# Reading side-chain replacements in an antibody Fv against a Dyella antitoxin domain

The target is the antitoxin Xre/MbcA/ParS-like toxin-binding domain-containing protein from Dyella.

Target sequence: MDSSLISDCAAHVLSIAENLSGDHDRAVAWLKESLATFDGKSALELIAEGRTDAVLRYLASIESGYVG

Starting Fv, numbered sequentially along each chain: VH: QVQLVQSGAEVKKPGASVKVSCKASGYTFTDYYMHWVRQAPGQGLEWMGTIKPSDGTTNYAQKFQGRVSMTRDTSTSTVYMELSSLRYEDTAVYYCARNLRKYLRRERLEPGGGLGYWGQGTLVTVSS VL: QSVLTQPASVSGSPGQSITISCTGTSSDDIGDNIVSWYQQHPGKAPKLMIYEVNKRPSGVSSRFSGSKSGNTASLTISGLQAEDEADYYCFSYDVTTGGVFGGGTKLTVL

Predicted structure:
């Protein structure tokens, strides 16, 4: 996966996270945050691995709020 | 304190419908999703679906799509689950359950938590 | 439909540690899903023990911990006590298919 495609994916995820939080700096910090759901990886690391869909599903569960 | 009080036990015939209620108190009703989970005698837990009380948006497990309807009445802080075309295998205890946390989308980018608060359960028996 | 596989039963002696596994077996596996764990004593409603893989709600003993690696989530109970004897269920959420519970594990304390 080339760096241009990774950058586009990261920008897309950042836009969604920013809309949810209402805070650009919080969304950027979140992208770098290690999460247990991601086995200790960050959303940014998943994007770099080509797993942007997993990050989008996680954000969708935050937005929908019906996670058990 | 958070309380979820469900309607009483029901006995129904195959082919009928049942509507179970879950009255919430002790919190802001519209801040949290409500879920329905059932458990047949001697069996495990089965997620049926969820409702967003603020606008009534629902998401149902595929197994129940077409037979289940979840609604709410915000004036009484009550959610309802209706299951139609009942079969013998629908005999179960039906639980309502609320997420642990309200949605804090703006502050922390965190999901709502697990199913932190549960009703007492409603036994629905389907027999001829 | 997703299936989460748990051992049917596990046992341990007071004071020991035990681990209950929960493994995805389909395309809707545990992977990057949000995972929670529930304890259920006979005749009672389930109780949330772990949410978001490894977080404990207020009032849940630190003897309970959770973890996940790849397609397997685990619940670990240290310092096993008689009252830990119960059924335990994992729950995994996927926005596409909704939530799914594991089949449950009966913990016996010997």
């Amino acid at each position: 996966m080339d760096s241009s495609l990774i950058s586009d994916c990261a920008a897309h995820v950042l836009s969604i996270a920013e809309n949810l939080s209402g805070d650009h700096d919080r969304a950027v910090a979140w992208l770098k945050e290690s999460l247990a759901t991601f086995d200790g990886k960050s959303a940014l690391e998943l994007i770099a691995e080509g797993r942007t869909d997993a990050v989008l599903r996680y954000l969708a569960s935050i937005e929908s709020g019906y996670v058990g | 304190q958070v309380q979820l009080v469900q309607s009483g036990a029901e006995v129904k015939k195959p082919g009928a419908s049942v509507k179970v209620s879950c009255k919430a108190s002790g919190y802001t009703f519209t801040d949290y999703y409500m879920h329905w989970v059932r458990q047949a005698p001697g069996q495990g837990l089965e997620w049926m679906g969820t409702i967003k009380p603020s606008d009534g948006t629902t998401n149902y497990a595929q197994k129940f799509q077409g037979r289940v309807s979840m609604t709410r009445d915000t004036s009484t802080s009550t959610v309802y689950m209706e299951l139609s075309s009942l079969r013998y295998e629908d005999t179960a205890v039906y639980y309502c359950a609320r997420n642990l946390r309200k949605y804090l989308r703006r502050e922390r980018l965190e999901p709502g938590g697990g199913l932190g608060y549960w009703g007492q359960g409603t036994l629905v028996t389907v027999s001829s | 439909q997703s299936v989460l596989t748990q051992p049917a039963s596990v046992s341990g002696s007071p004071g020991q540690s035990i681990t209950i596994s929960c493994t995805g077996t389909s395309s809707d596996d545990i992977g990057d899903n949000i995972v929670s764990w529930y304890q259920q004593h006979p005749g009672k409603a389930p109780k949330l023990m772990i949410y978001e893989v490894n977080k404990r709600p207020s009032g849940v003993s630190s003897r309970f911990s959770g973890s996940k690696s790849g397609n397997t989530a685990s619940l670990t109970i240290s310092g096993l006590q008689a009252e830990d004897e119960a059924d335990y269920y994992c729950f995994s959420y996927d926005v596409t298919t909704g939530g799914v519970f594991g089949g449950g594990t009966k913990l016996t304390v010997l």

All structures and binding changes here are computed predictions, not laboratory measurements.

## VH L109R

The VH L109R mutant is predicted to bind far worse than the running best, here the starting design. L109, in CDR-H3, rests against target A17, L20, S21 and W30. With arginine, no reliable complex emerges. A long, charged side chain probably cannot settle into this largely nonpolar patch.

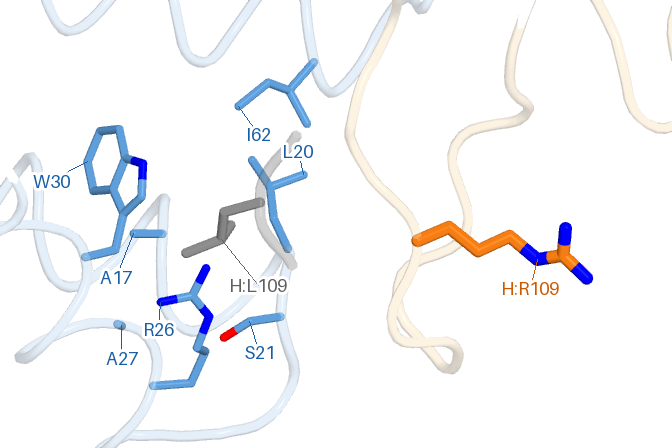
VH L109R laid onto the earlier pose near target A17, L20, S21 and W30, with the old side chain gray, the new one orange and target residues blue. Dashes in these pictures mark polar contacts in a single prediction; the text follows the consensus of the predictions, so the two can differ.

## VH R105F+L109W, VL N33H+V95W

VH R105F+L109W with VL N33H+V95W impairs predicted binding. VH F105 finds target L20 and I62, and VL W95 extends from target A60 to S61 and S64, while VL H33 stays peripheral. But VH W109 keeps only target S21 from leucine's patch, and VH Y33 and N59 lose hydrogen bonds. Tryptophan may be too bulky at VH 109, although the mutant does not isolate it.

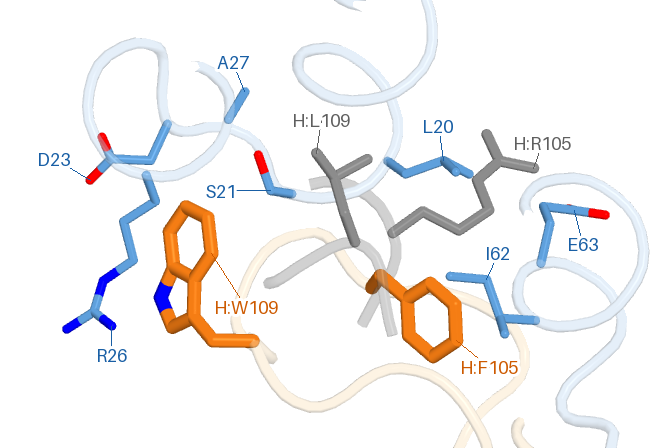
VH L109W+R105F near target L20, S21 and I62, with the old binder laid onto the new pose.

## VH Y33Q, VL D32A+F91T+D94W

In silico, the affinity of VH Y33Q with VL D32A+F91T+D94W is on par with the running best. VH Q33 preserves the hydrogen bond to the target S64 backbone but leaves Y66. VL A32 and W94 give up salt bridges to target R51 and R57, respectively. In exchange, VL W94 meets target Y66 and V67, and VL T91 hydrogen-bonds to the target G68 backbone. Gains and losses may cancel, and the running best stands.

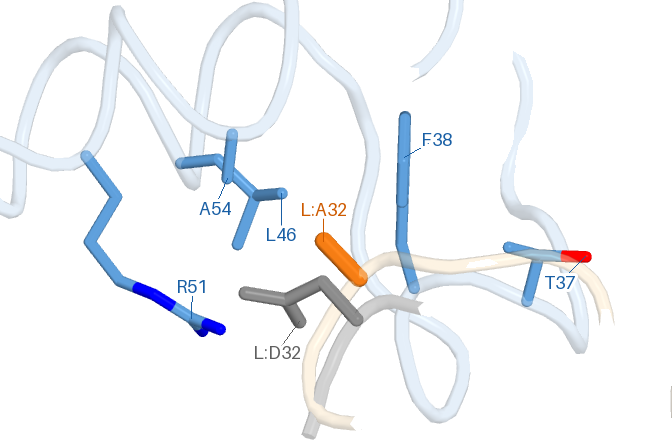
VL D32A beside target F38, R51 and A54.

## VH N99T+G113R, VL G31E+D32W

Should VH N99T+G113R and VL G31E+D32W be adopted, the target is expected to be held far more weakly. No dependable pose is found. VH N99 had hydrogen-bonded to the target V67 backbone, VL D32 had paired with target R51, and both glycines lay at the target's surface. Lost polar partners and added bulk are both plausible causes.

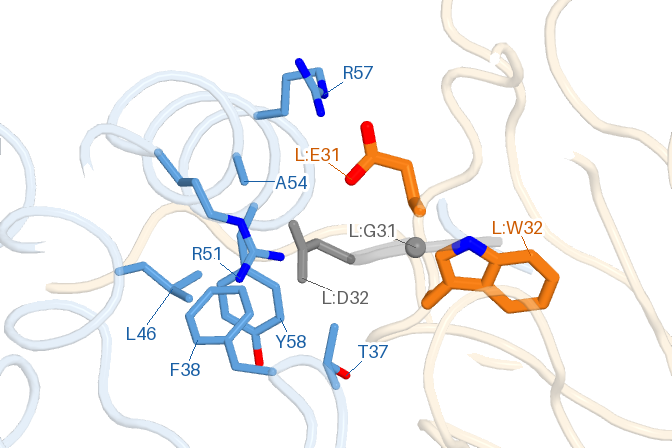
VL D32W+G31E laid onto the earlier pose near target T37, F38, R51 and A54.

## VH E107R, VL I34Y+Y93F+V95T

The sequence containing VH E107R and VL I34Y+Y93F+V95T binds much more loosely in the model. VH R107 loses glutamate's backbone hydrogen bond to target R26. In CDR-L3, F93 stays against target Y66 and V67 without tyrosine's hydrogen bond, and T95 leaves target A60. VL Y34 adds target T37 and G68 to isoleucine's Y58 and V67, so a wider reach at one position does not ensure a better design.

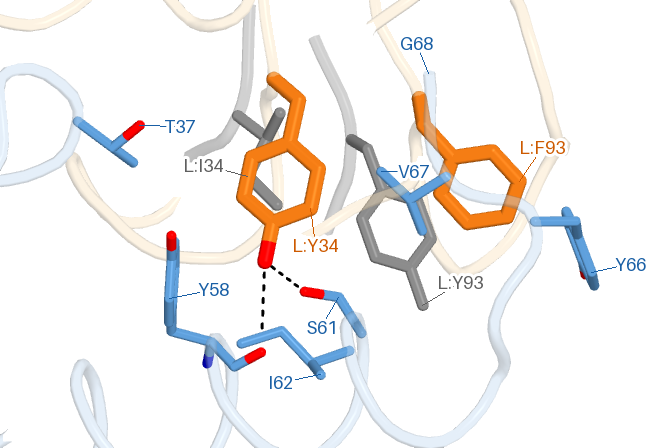
VL I34Y+Y93F among target T37, Y58, Y66, V67 and G68.

## VH R105Q+G114T, VL I34M+Y93F

With VH R105Q+G114T and VL I34M+Y93F, predicted binding deteriorates sharply, leaving no trustworthy pose. VH R105 had no stable partner, but VH G114 lay beside target V67 and G68, where a branched side chain may not fit. VL I34 and Y93 also both met target V67, so the replacements could jointly disturb the seating of the target's tail.

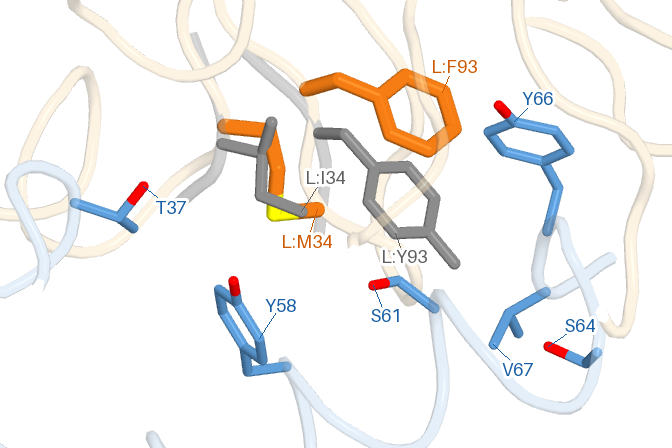
VL I34M+Y93F near target Y58, S61, Y66 and V67.

## VL D28F

The VL D28F mutant outperforms the running best in predicted binding and takes its place. Neither residue at this CDR-L1 position makes a lasting target contact. Elsewhere, VH P111 and VL I34 gain target Y66, and VL I34 also gains T37, while VH Y33 and N59 lose interactions with target Y66. The effect may be indirect, through loop shape or charge; the contacts do not explain it.

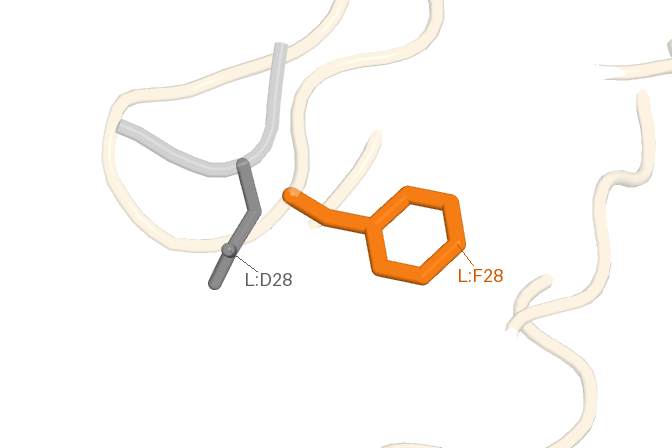
VL D28F, with no target residue close enough to be drawn.

## VH E107R+E110V, VL G31S+Y93F

VH E107R+E110V with VL G31S+Y93F improves predicted binding, and this mutant becomes the running best. VH E107 has no stable partner in the D28F background, whereas R107 lies against target L20 and E63 and forms a backbone-to-backbone hydrogen bond with L20. VL F93 trades a hydrogen bond to target S64 for contact with V67, keeping Y66. VH Y33, H35 and T50 also close around target Y66. VH V110 and VL S31 remain marginal.

Making CDR-H3 less acidic may suit the neighborhood of target E63, but no single replacement can take the credit. VH E107R and VL Y93F both appeared in a much weaker mutant earlier, so context matters.

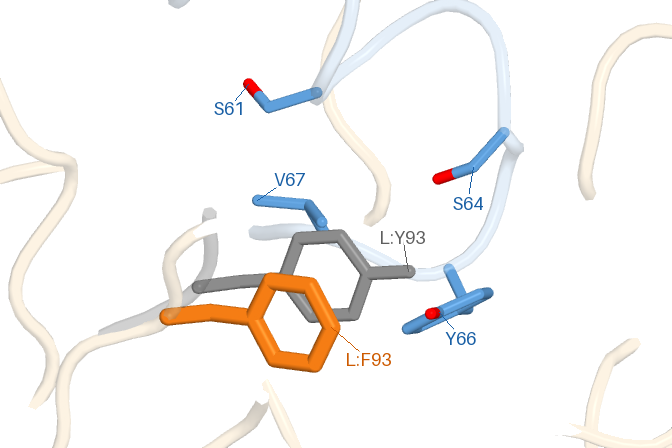
VL Y93F beside target S61, S64, Y66 and V67.

## VL F93V

The computed affinity of VL F93V declines steeply relative to the running best. Valine still reaches target V67 but not Y66, and VH N99 loses both its contact with target Y66 and its hydrogen bond to that backbone. An aromatic ring here probably helps position the tail for both chains.

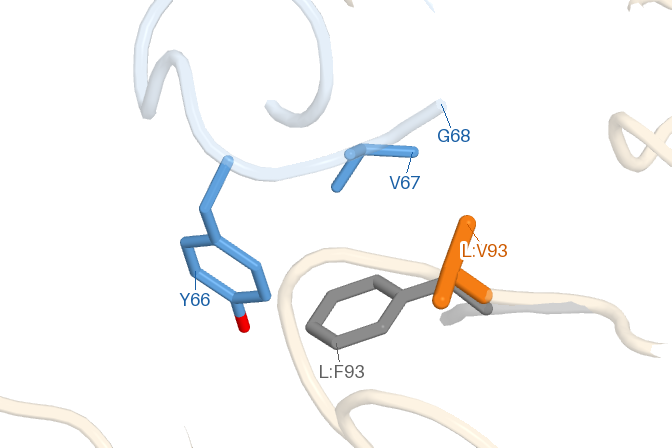
VL F93V next to target Y66, V67 and G68.

## VH L109I

Should VH L109I be adopted, the model has the target held more weakly. Isoleucine retains target A17, S21 and W30 but loses L20, and a new backbone hydrogen bond from VH R107 to target R26 does not compensate. Since the two side chains are equally sized and nonpolar, the patch appears to select for leucine's shape.

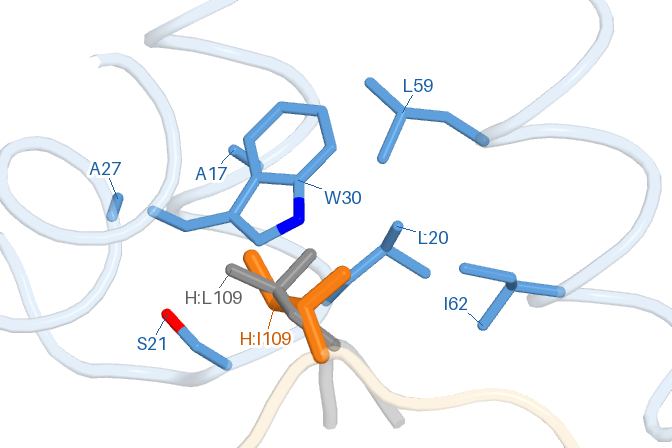
VH L109I against target A17, L20, S21 and W30.

## VH L115I

The sequence containing VH L115I is predicted to bind more loosely. In the running best, this CDR-H3 leucine has no persistent target contact. Isoleucine gains one with target V67, but VH H35 and N99 lose their hold on target Y66. Branching nearer the backbone may nudge the tail out of a better arrangement.

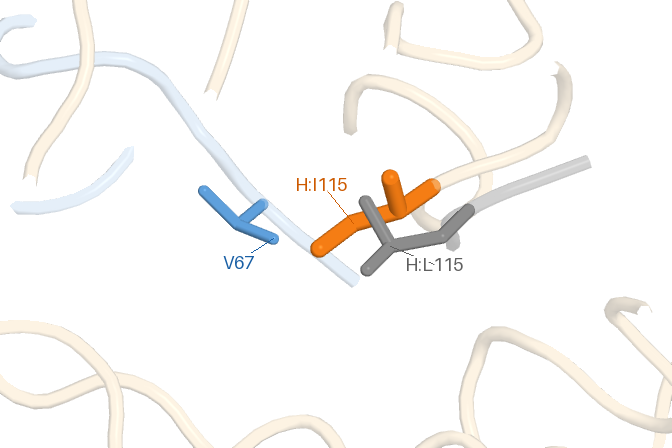
VH L115I beside target V67.

## VH Y33I+R106F+R107N, VL F93L

For VH Y33I+R106F+R107N with VL F93L, modelled binding deteriorates. VH I33 keeps target G65 but loses Y66 and the hydrogen bond to S64. VH N107 shifts from target L20 and E63 to R26, while VH F106 only skims the surface. VL L93 keeps target Y66 but not V67. VH H35 and N99 again let go of target Y66, though we cannot say which replacement is responsible.

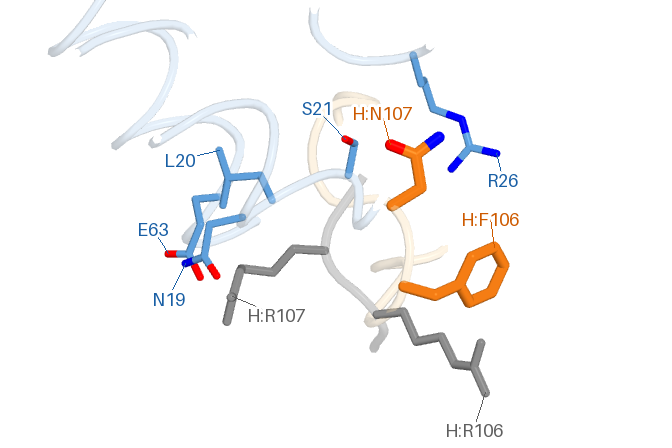
VH R107N+R106F near target L20, S21, R26 and E63.

## VH G114K

The VH G114K mutant falls far below the running best in predicted binding. Glycine forms a backbone-to-backbone hydrogen bond with target G68, which lysine hardly reaches. Hydrogen bonds from VH G112 and N99 to the target V67 and Y66 backbones also disappear. Glycine's small size and flexibility likely permit this close approach, consistent with the poor mutant containing VH G114T.

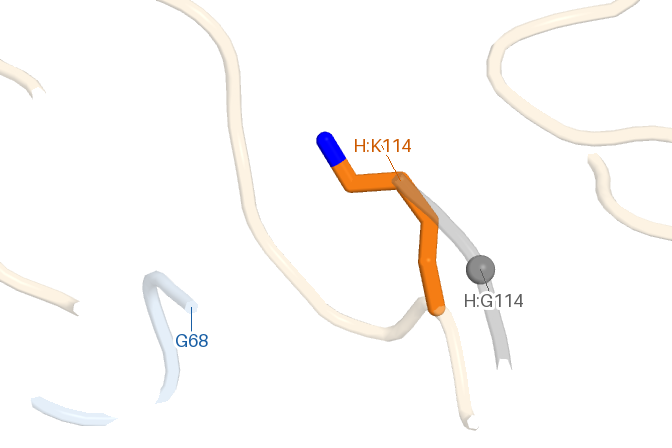
VH G114K beside target G68.

## VH N99T+R107Y+P111M, VL N33S

VH N99T+R107Y+P111M with VL N33S greatly impairs predicted binding. VH T99 loses asparagine's hydrogen bond to the target Y66 backbone, and VH Y107 leaves target L20 and E63 for a backbone hydrogen bond to R26. VH M111 adds target Y58 to I62, while VL S33 stays marginal. VH G112 and G114 lose their backbone pairing with the tail, perhaps because removing proline or asparagine reshapes CDR-H3.

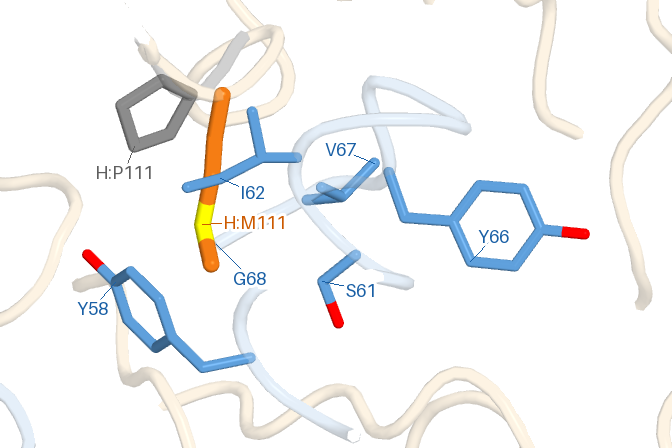
VH P111M near target Y58, I62, Y66 and V67.

## VL D32V

In silico, the affinity of VL D32V declines relative to the running best. Valine preserves contact with target F38 and A54 but cannot form the salt bridge to R51, which hydrogen-bonds to VL S31 instead. VH contacts with target S64 and Y66 also slip. The charge pair seems helpful but not indispensable, since a combination containing VL D32A held level without it.

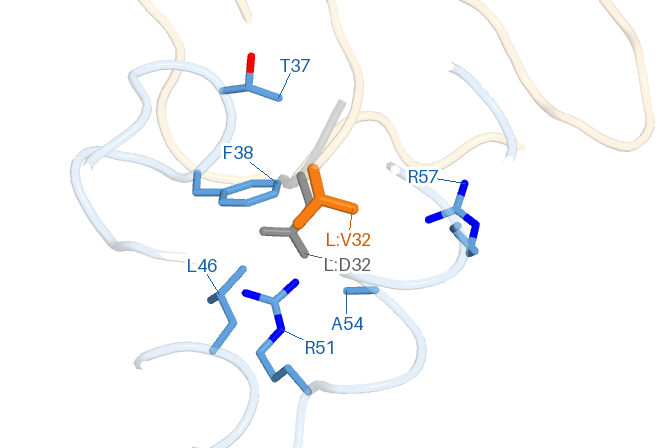
VL D32V beside target F38, R51 and A54.

## VH Y33S+N99S+L109N, VL Y51F

Should VH Y33S+N99S+L109N and VL Y51F be adopted, the predicted hold on the target becomes far weaker, and no credible complex forms. VL Y51, in the framework, had no regular target contact. The VH replacements, however, shorten two side chains that hold the tail and put a polar amide at the patch around target W30. Both anchoring regions probably suffer at once.

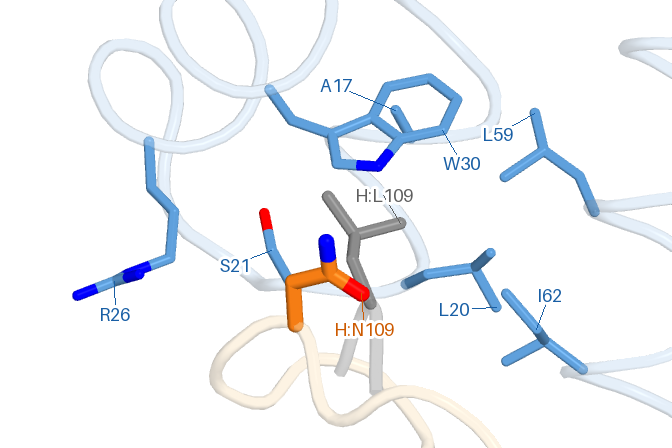
VH L109N near target A17, L20, S21 and W30.

## The final design and what the target asks for

The best design overall carries VH E107R+E110V and VL D28F+G31S+Y93F. It is predicted to bind far better than the start, with a confidently modelled interface.

Final sequence: VH: QVQLVQSGAEVKKPGASVKVSCKASGYTFTDYYMHWVRQAPGQGLEWMGTIKPSDGTTNYAQKFQGRVSMTRDTSTSTVYMELSSLRYEDTAVYYCARNLRKYLRRRRLVPGGGLGYWGQGTLVTVSS VL: QSVLTQPASVSGSPGQSITISCTGTSSFDISDNIVSWYQQHPGKAPKLMIYEVNKRPSGVSSRFSGSKSGNTASLTISGLQAEDEADYYCFSFDVTTGGVFGGGTKLTVL

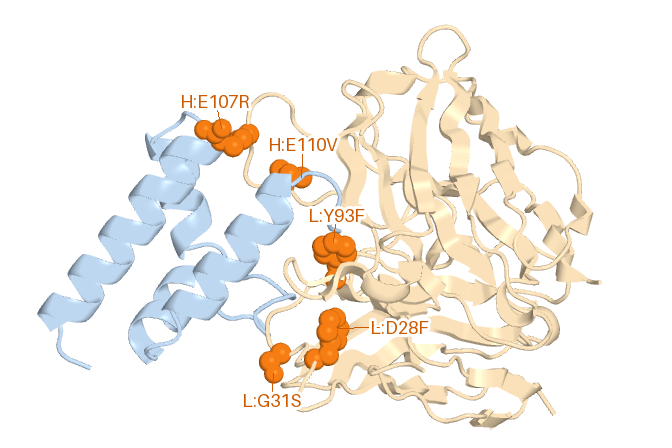
The whole final complex, with the target pale blue, the binder pale orange and side chains that differ from the start as orange spheres.

The predictions favor enclosing the target's tail, S64 to G68. VH Y33, H35, T50, N59 and N99 surround target Y66, joined by an aromatic ring at VL 93. The tail's backbone takes hydrogen bonds from VH Y33, N99, G112 and G114. Keep glycine at VH 114 and leucine at VH 115, and avoid shrinking VL 93.

At the helical patch of target A17, L20, S21 and W30, the predictions favor leucine at VH 109; even its isomer does worse. Nearby, VH R107 meets target L20 and E63, and VH P111 meets I62, though neither is tested alone. On the VL side, the models prefer aspartate at 32, facing target R51, and phenylalanine at 28, for reasons the contacts leave open.

Above all, the predictions argue against gaining a local contact at the cost of the tail's hydrogen bonds or the enclosure of target Y66.